# An antibody against the helix and strands of a GIY-YIG domain

A tyrosine sits on a strand of this bacterial GIY-YIG domain-containing protein, offering a binder both an aromatic ring and hydrogen-bonding groups. A helix and neighboring loops complete the site.

The target sequence: MWYVYILRSARDKKLYIGSTDDISRRLTQHNSGEIEATKNRIPLILEAYLAVKNEARAIELEQYFKTGSGSAILNKRIL

The starting antibody Fv: VH: QVQLVQSGGGVVQPGRSLKLSCLASGYFFMFHYINWVKQRPGRGLEWIGRILFDKGETHYNQDFKDRFTISRDKSKNTLYLQMNSLRPEDTAVYYCARENYYFFDDWGQGTLVTVSS VL: DIQMTQSPSTLSASVGDRVTITCKASENIKNRLSWYQQKPGKAPKLLIYGADILETGVPSRFSGSGSGTDFTLTISSLQPDDFATYYCGQGRKLPFTFGQGTKVEVK

Folding the sequences together gives this model.
Amino acid sequence: MWYVYILRSARDKKLYIGSTDDISRRLTQHNSGEIEATKNRIPLILEAYLAVKNEARAIELEQYFKTGSGSAILNKRIL
Amino acid sequence: QVQLVQSGGGVVQPGRSLKLSCLASGYFFMFHYINWVKQRPGRGLEWIGRILFDKGETHYNQDFKDRFTISRDKSKNTLYLQMNSLRPEDTAVYYCARENYYFFDDWGQGTLVTVSS
Amino acid sequence: DIQMTQSPSTLSASVGDRVTITCKASENIKNRLSWYQQKPGKAPKLLIYGADILETGVPSRFSGSGSGTDFTLTISSLQPDDFATYYCGQGRKLPFTFGQGTKVEVK
């Protein structure tokens, strides 16, 4: 099982969107400061996740949510 | 929001066992640690341990590790604190609390355990 | 284990007072410090995390500061609802540990 996960930074109030097969481990990595993209934005709070069948599907959905139209759907319908 | 509803407390004699329950509902408890915290009357807060709901991974305060066991049942969305060989100093209110990395942002209502002869 | 020491243990104050509570850690905990409020018969309630980030729904008269070993909780103008016991907690290392508490009571 793969996931697209949506985090919100408590520092800047902005989203971070990623994909993984292990949300618990990835959350720990983010909040320990191990992830370069988010180390200055911790703590990161899990706000939503979507489970999908495989990695390719998760990556496609992650990229979609990073587009203007995908971001609008994420904020309006999911969050 | 997570809701944590506790049950299973009561009055027991020294040397007996008791199992406390913490029912989780709402969003976003699956990938978080849920912690057990002890508060003796007129005293502060003492961390017992935690369980990652998804994987069942546990961590314990060494002061409790020999007598207390944390577990969960995913089908019932419930966490447990098994307390064995109870002593009068175990008399306390016991809380379950959701950890958001290191801070406890949602707490159960607490369960009173009284150990007396 | 990391010891957390709060000062003062008890504080008498009046509505409208500026209240300051300090918390010292026995070793560097960076900003892994939380503040909790507890009223009699109730569970603790998170006020501040990350040393200075206010939890959603907590009034803006509460603020936190500090890093490393020395931390402060401030109530800028004490309200009747703020008479309670306050705890700091560290989240840098297991076992998680808490200060012994500060009771804020009416003068």
């Amino acid at each position: 099982m793969w996931y697209v996960y949506i985090l919100r930074s408590a520092r800047d109030k902005k989203l971070y969107i990623g994909s993984t097969d292990d949300i618990s481990r990835r959350l720990t990595q983010h909040n320990s400061g191990e992830i370069e993209a988010t180390k200055n934005r911790i703590p990161l709070i899990l706000e939503a996740y979507l489970a999908v069948k495989n990695e390719a599907r998760a990556i496609e959905l992650e990229q979609y949510f990073k587009t203007g139209s995908g971001s609008a759907i994420l904020n309006k319908r999911i969050l | 929001q997570v809701q944590l509803v506790q049950s299973g407390g009561g009055v027991v004699q020294p040397g007996r066992s008791l199992k406390l329950s913490c029912l989780a509902s709402g969003y976003f408890f699956m990938f978080h640690y849920i912690n057990w915290v002890k508060q003796r009357p007129g005293r502060g807060l003492e961390w017992i341990g935690r369980i990652l709901f998804d994987k069942g991974e546990t961590h314990y305060n060494q002061d409790f590790k020999d007598r207390f066991t944390i577990s969960r049942d995913k089908s019932k969305n419930t966490l447990y604190l098994q307390m064995n060989s109870l002593r009068p100093e175990d008399t306390a209110v016991y809380y379950c609390a959701r950890e958001n990395y290191y801070f406890f942002d949602d707490w159960g209502q607490g369960t009173l355990v009284t150990v007396s002869s | 284990d990391i010891q957390m020491t709060q000062s003062p243990s008890t504080l008498s104050a009046s509505v409208g007072d500026r209240v300051t509570i300090t918390c010292k850690a026995s070793e560097n905990i960076k900003n892994r410090l939380s503040w909790y409020q507890q009223k009699p018969g109730k569970a603790p309630k998170l006020l501040i995390y990350g040393a200075d980030i206010l939890e959603t729904g907590v009034p803006s008269r509460f603020s936190g500061s500090g890093s490393g070993t020395d931390f402060t909780l401030t109530i800028s103008s004490l309200q009747p609802d703020d008479f309670a016991t306050y705890y700091c907690g560290q989240g840098r290392k297991l076992p998680f540990t808490f200060g012994q508490g500060t009771k804020v009571e009416v003068k």

Numbering runs sequentially along each chain, not by an antibody scheme. Every structure and binding effect described here is computed rather than measured. Each mutant is built on the template, meaning the best design so far.

## The strand face and the charged rim

Heavy-chain H32G and N100Y with light-chain G50R, compared with the starting template, are predicted to reduce affinity sharply. Originally, heavy-chain H32 rests on target L46, heavy-chain N100 grazes target I45, and light-chain G50 makes a backbone hydrogen bond to target R11. The mutant has no reliable pose, so the cause is unclear.

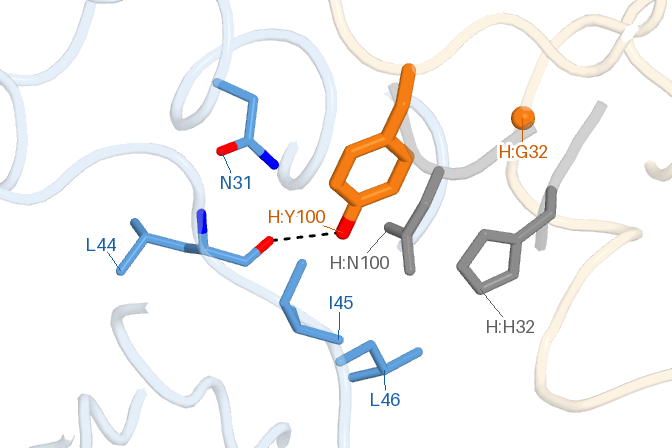
Heavy-chain N100Y and H32G near target I45 and L46, with old side chains gray, new ones orange and target residues blue. Each close-up shows one of several predicted models, with close polar atoms joined by dashes; the text follows the consensus of the predictions, so the two can differ.

Heavy-chain F31Y and light-chain D52E: predicted binding deteriorates greatly versus the template. Heavy-chain F31 normally nestles against target Y3, I23 and Y49, while light-chain D52 forms a salt bridge with target R11. Both replacements are conservative, yet the mutant cannot be placed with confidence.

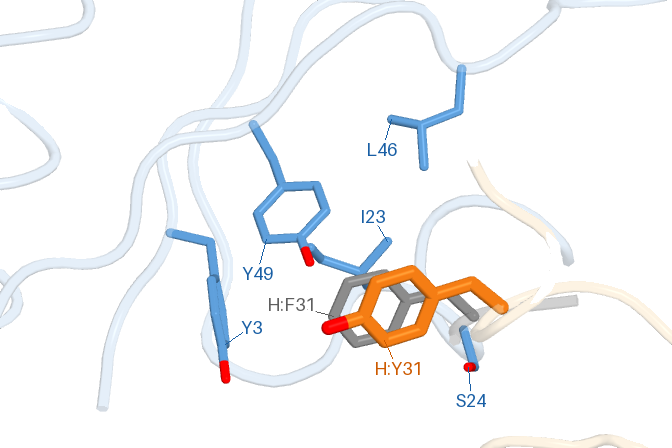
Heavy-chain F31Y beside target Y3, I23 and Y49.

Modeling suggests that, upon heavy-chain F28S, K55F and Y101R, the binder loses much of its affinity. The original residues respectively cover target L46 through Y49, pair with target D22 and lean on target N31. With the new pose uncertain, no replacement can be singled out.

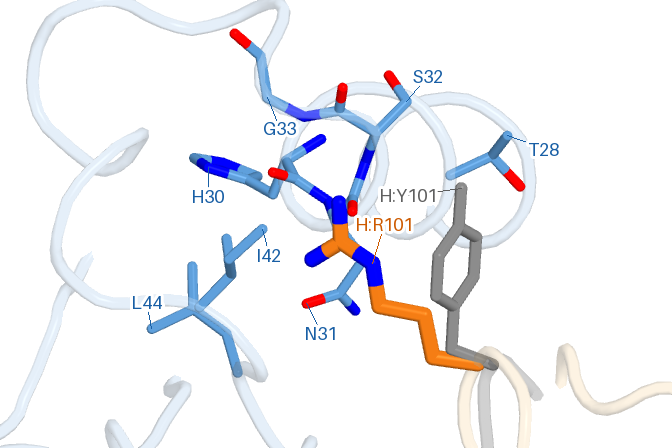
Heavy-chain Y101R, overlaid on the template's pose, near target T28 and N31.

## Along the helix

Heavy-chain M30Q and D54N with light-chain R32Y and G91M are predicted to enhance affinity over the template. Glancing contacts become hydrogen bonds, from heavy-chain N54 to target S24 and from light-chain Y32 to the backbone of target N31 and S32. These may secure both ends of the helix. Heavy-chain Q30 only brushes target Y49, and light-chain M91 makes no lasting contact. Elsewhere, heavy-chain F31 gains packing on target L46 and a backbone hydrogen bond to target S24. All four replacements carry forward.

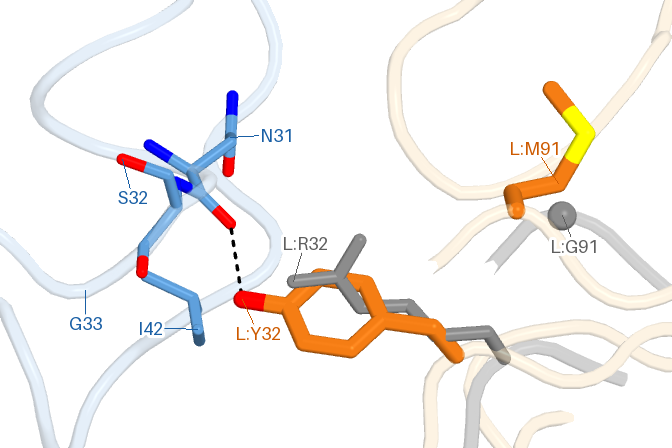
Light-chain R32Y and G91M with target N31 and S32.

Heavy-chain E99D, F104L and D105A: predicted binding improves over the template. None of these CDR-H3 positions touches the target steadily, before or after. However, heavy-chain Y101 gains a hydrogen bond to the backbone of target S24, and heavy-chain F103 settles on target P43, suggesting a better-seated loop. This mutant becomes the template.

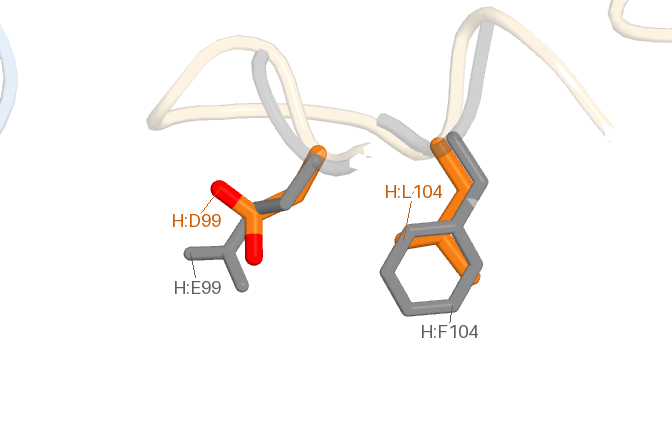
Heavy-chain E99D and F104L, with no target residue close enough to show.

Modeling suggests that, upon heavy-chain F28G and Y102T, the binder gains affinity. Glycine gives up the ring's packing along the strand, but neighboring heavy-chain Y27 now lies on target A48 and Y49 and hydrogen-bonds to the latter's backbone. Removing one ring may make room for another. Heavy-chain position 102 shifts from target P43 to N31. Although hydrogen bonds to the backbone of target S24 and S32 disappear, both replacements are kept.

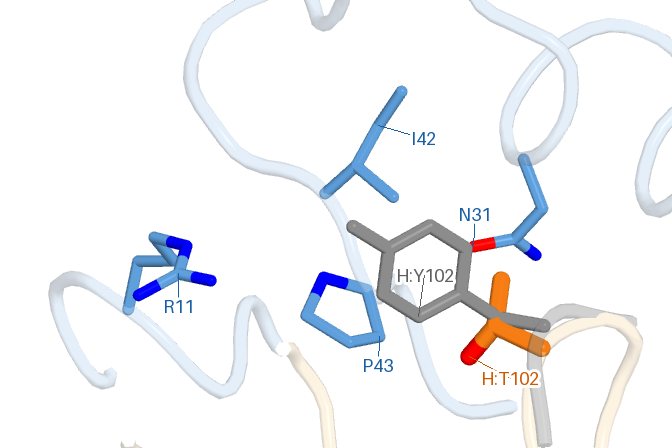
Heavy-chain Y102T near target N31, I42 and P43.

Heavy-chain L52F and T102I with light-chain I53T, compared with this new template, are predicted to reduce affinity severely. The original side chains touch target S24, target N31 and the target's A10, R11 and P43 patch, respectively. No dependable pose emerges to explain the loss.

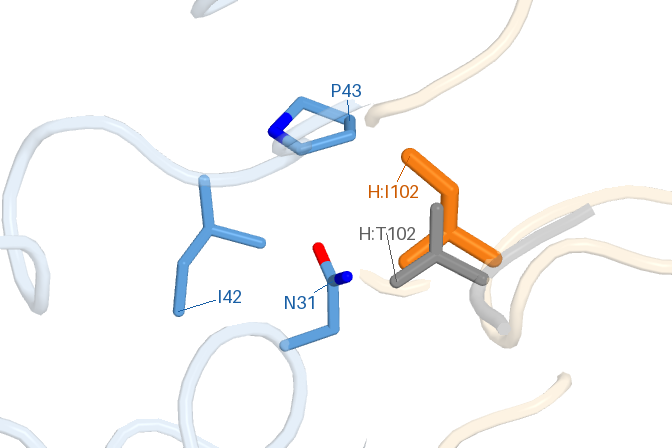
Heavy-chain T102I, overlaid on the template's pose, near target N31 and P43.

## Where helix and strand meet

Heavy-chain F31V and K55L with light-chain G50T: predicted binding deteriorates steeply versus the template. Valine still touches target I23 and Y49 but no longer reaches L46, and leucine cannot form the salt bridge to target D22. Heavy-chain Q30 and N54 also lose hydrogen bonds to target Y49 and S24. The threonine's added packing on target P43 apparently cannot compensate.

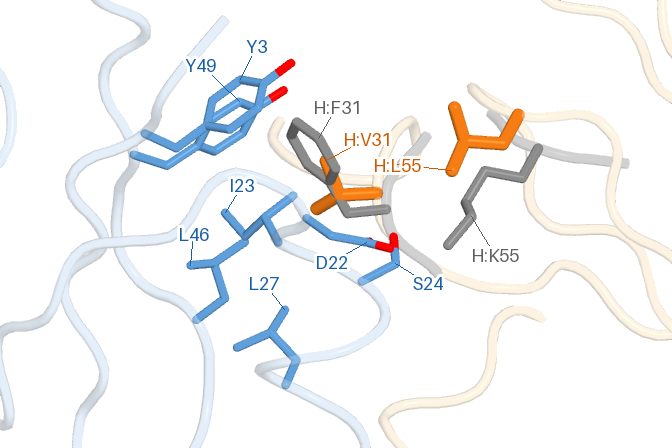
Heavy-chain F31V and K55L with target D22, I23, L46 and Y49.

Modeling suggests that, upon heavy-chain F31W and Y101Q, the binder loses considerable affinity. Tryptophan keeps the phenylalanine's contacts and adds target Y3. Where the tyrosine spans target L27, T28 and N31, however, glutamine misses T28, and heavy-chain N54 loses its bond to target S24. A looser hold on the helix may be responsible.

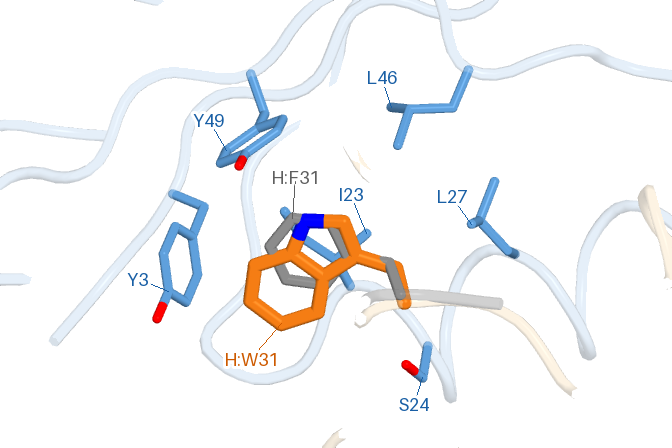
Heavy-chain F31W among target Y3, I23, L46 and Y49.

Heavy-chain Y27Q, Y101L and T102V with light-chain G50A are predicted to leave affinity far below the template's. Glutamine lets go of the strand, leucine misses target L27, and alanine lacks the backbone bond to target R11. Valine and alanine both reach target P43, seemingly a poor exchange.

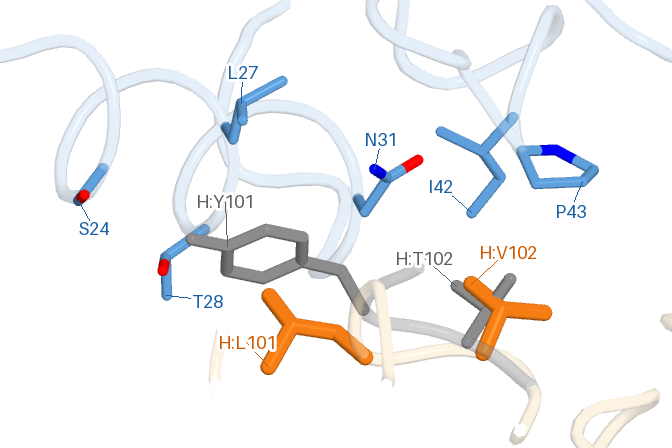
Heavy-chain Y101L and T102V near target L27, T28, N31 and P43.

Heavy-chain Y101F with light-chain Y32A and Y49F: predicted binding falls sharply versus the template. Both phenylalanines preserve their tyrosines' packing, but alanine cannot hydrogen-bond to the backbone of target N31. Heavy-chain T102 also leaves that residue, and heavy-chain F31 leaves target L46. Any cost of the phenylalanines' missing hydroxyls cannot be separated out.

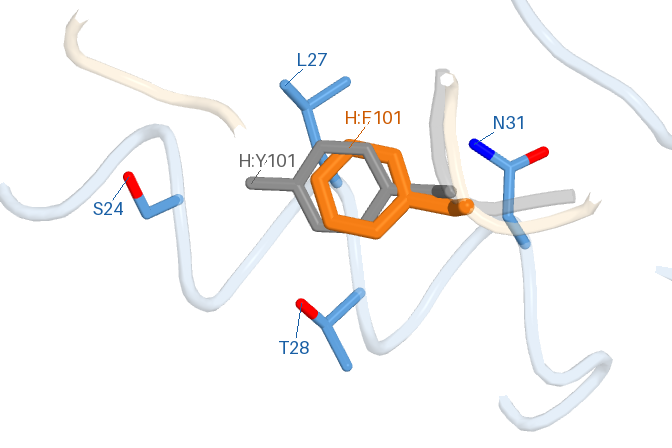
Heavy-chain Y101F against target L27, T28 and N31.

## CDR-H1 and the strand backbone

Modeling suggests that, upon heavy-chain Y27V and K55N with light-chain R92H, the binder loses affinity. None of the new residues holds a steady contact. Light-chain R92 only skims target S32 in the template, so the lost grip on target A48 and Y49 and the broken salt bridge to target D22 are likelier causes.

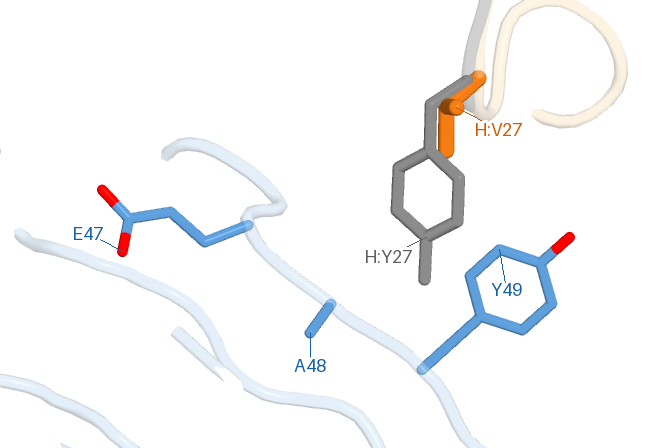
Heavy-chain Y27V beside target E47, A48 and Y49.

Heavy-chain Q30W and F31N, compared with the template, are predicted to reduce affinity greatly. Tryptophan forfeits the glutamine's hydrogen bond to target Y49. Asparagine supplies one instead but packs only against target I23, probably too small and polar for this greasy patch. Heavy-chain Y27 also comes off the strand.

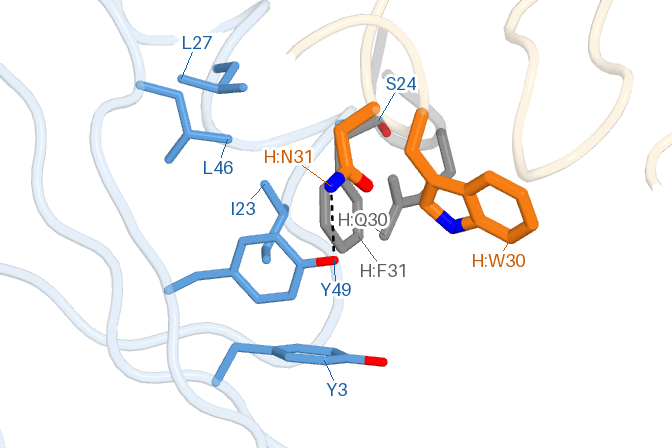
Heavy-chain F31N and Q30W near target I23, L46 and Y49.

Heavy-chain Y27L, K55R and Y101A with light-chain Y49R: predicted binding deteriorates severely versus the template. Leucine merely grazes the strand, and alanine retains only target N31. Heavy-chain R55 preserves the salt bridge to target D22. Light-chain R49 keeps its packing on target A10 and P43 but sits near target K13, where like charges may repel.

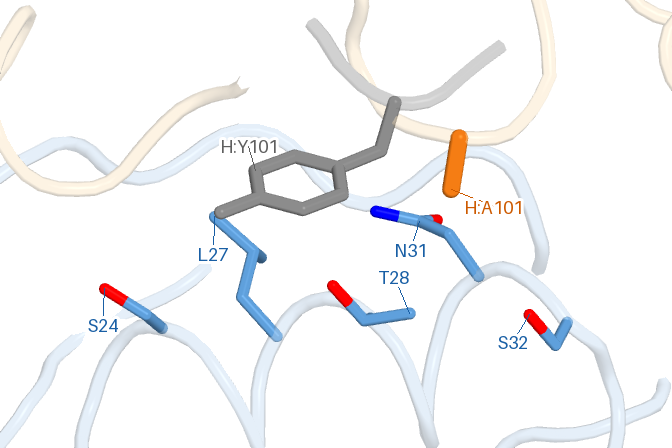
Heavy-chain Y101A facing target L27, T28 and N31.

## The helix face and its flanks

Modeling suggests that, upon heavy-chain L52V, N54Q and Y101F with light-chain Y32N, the binder loses affinity. Phenylalanine again keeps the helix packing. Valine, though, scarcely reaches target S24, glutamine moves its hydrogen bond from target S24 to Y3, and asparagine drops the bond to target N31. Side-chain length seems to matter at both ends of the helix.

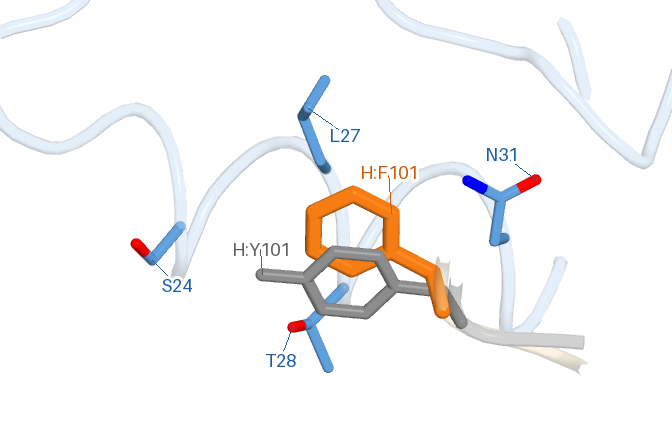
Heavy-chain Y101F with target S24, L27, T28 and N31.

Heavy-chain G28W and Y101S with light-chain N31Y are predicted to cut affinity sharply relative to the template. Tryptophan covers target L46 through Y49 while heavy-chain Y27 loses its hold, again suggesting that these neighbors compete. Serine abandons target L27 and T28. Light-chain Y31 adds packing on target R11 and I42 and a bond to the backbone of target K39, evidently not enough.

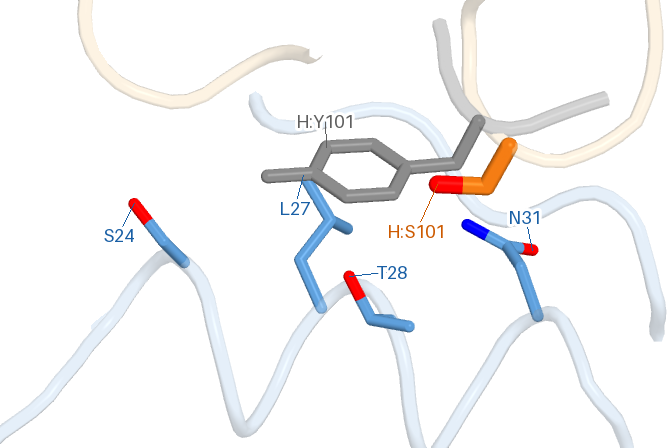
Heavy-chain Y101S beside target L27, T28 and N31.

Heavy-chain Y27F and Y101E: predicted binding drops far below the template's. Phenylalanine lies along target L46 through Y49 but, lacking a hydroxyl, loses the bond to the strand backbone. Glutamate hydrogen-bonds to target T28 yet gives up target L27, whose nonpolar side chain probably suits a ring better than a charge.

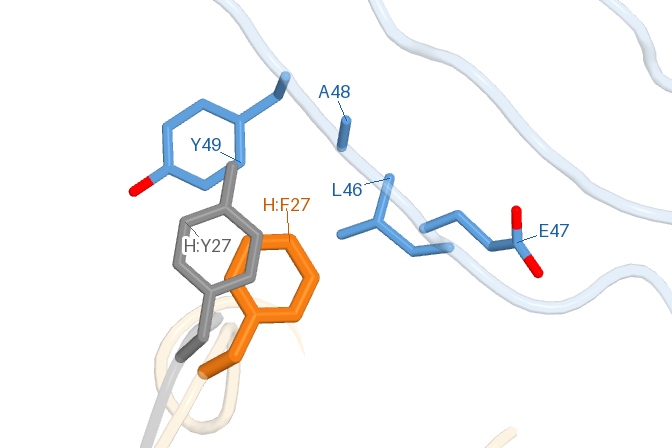
Heavy-chain Y27F along target L46 through Y49.

Modeling suggests that, upon heavy-chain H32F and N54D with light-chain Y32N and I53V, the binder loses much of its affinity. Phenylalanine adds target L27, and aspartate keeps the bond to target S24. The shorter light-chain residues may explain the decline, as asparagine releases target N31 and valine releases target R11 and P43. Heavy-chain F31 also loses its contacts with target S24 and L46.

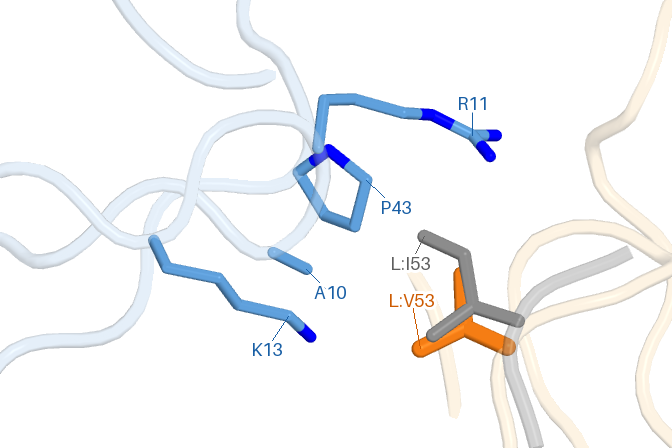
Light-chain I53V near target A10, R11 and P43.

## The whole interface

The best design is predicted to bind far better than the start. It carries heavy-chain F28G, M30Q, D54N, E99D, Y102T, F104L and D105A, plus light-chain R32Y and G91M.

Its sequence: VH: QVQLVQSGGGVVQPGRSLKLSCLASGYGFQFHYINWVKQRPGRGLEWIGRILFNKGETHYNQDFKDRFTISRDKSKNTLYLQMNSLRPEDTAVYYCARDNYTFLADWGQGTLVTVSS VL: DIQMTQSPSTLSASVGDRVTITCKASENIKNYLSWYQQKPGKAPKLLIYGADILETGVPSRFSGSGSGTDFTLTISSLQPDDFATYYCGQMRKLPFTFGQGTKVEVK

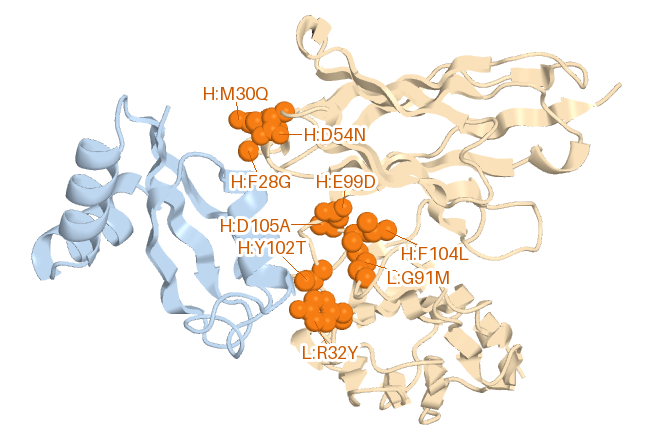
The final complex, with the target pale blue, the binder pale orange and side chains that differ from the start as orange spheres.

Because the replacements come in groups, each position's preference is an inference. The predictions favor three heavy-chain aromatics: Y27 on the strand at target A48 and Y49, F31 between target I23, L46 and Y49, and Y101 across target L27, T28 and N31. Glycine at heavy-chain position 28 appears to give the first of these room, and CDR-H3 residues that never steadily touch the target may help position their loop.

Around that core, the predictions favor polar groups with suitable reach: heavy-chain Q30 to target Y49, heavy-chain N54 to target S24, and light-chain Y32 to the backbone of target N31. They pair a positive heavy-chain residue 55 with target D22 and a negative light-chain residue 52 with target R11, while light-chain Y49 and I53 cover target A10 and P43. They disfavor trading the core rings for small or polar side chains, crowding heavy-chain Y27, shortening light-chain Y32, or placing positive charge beside target K13.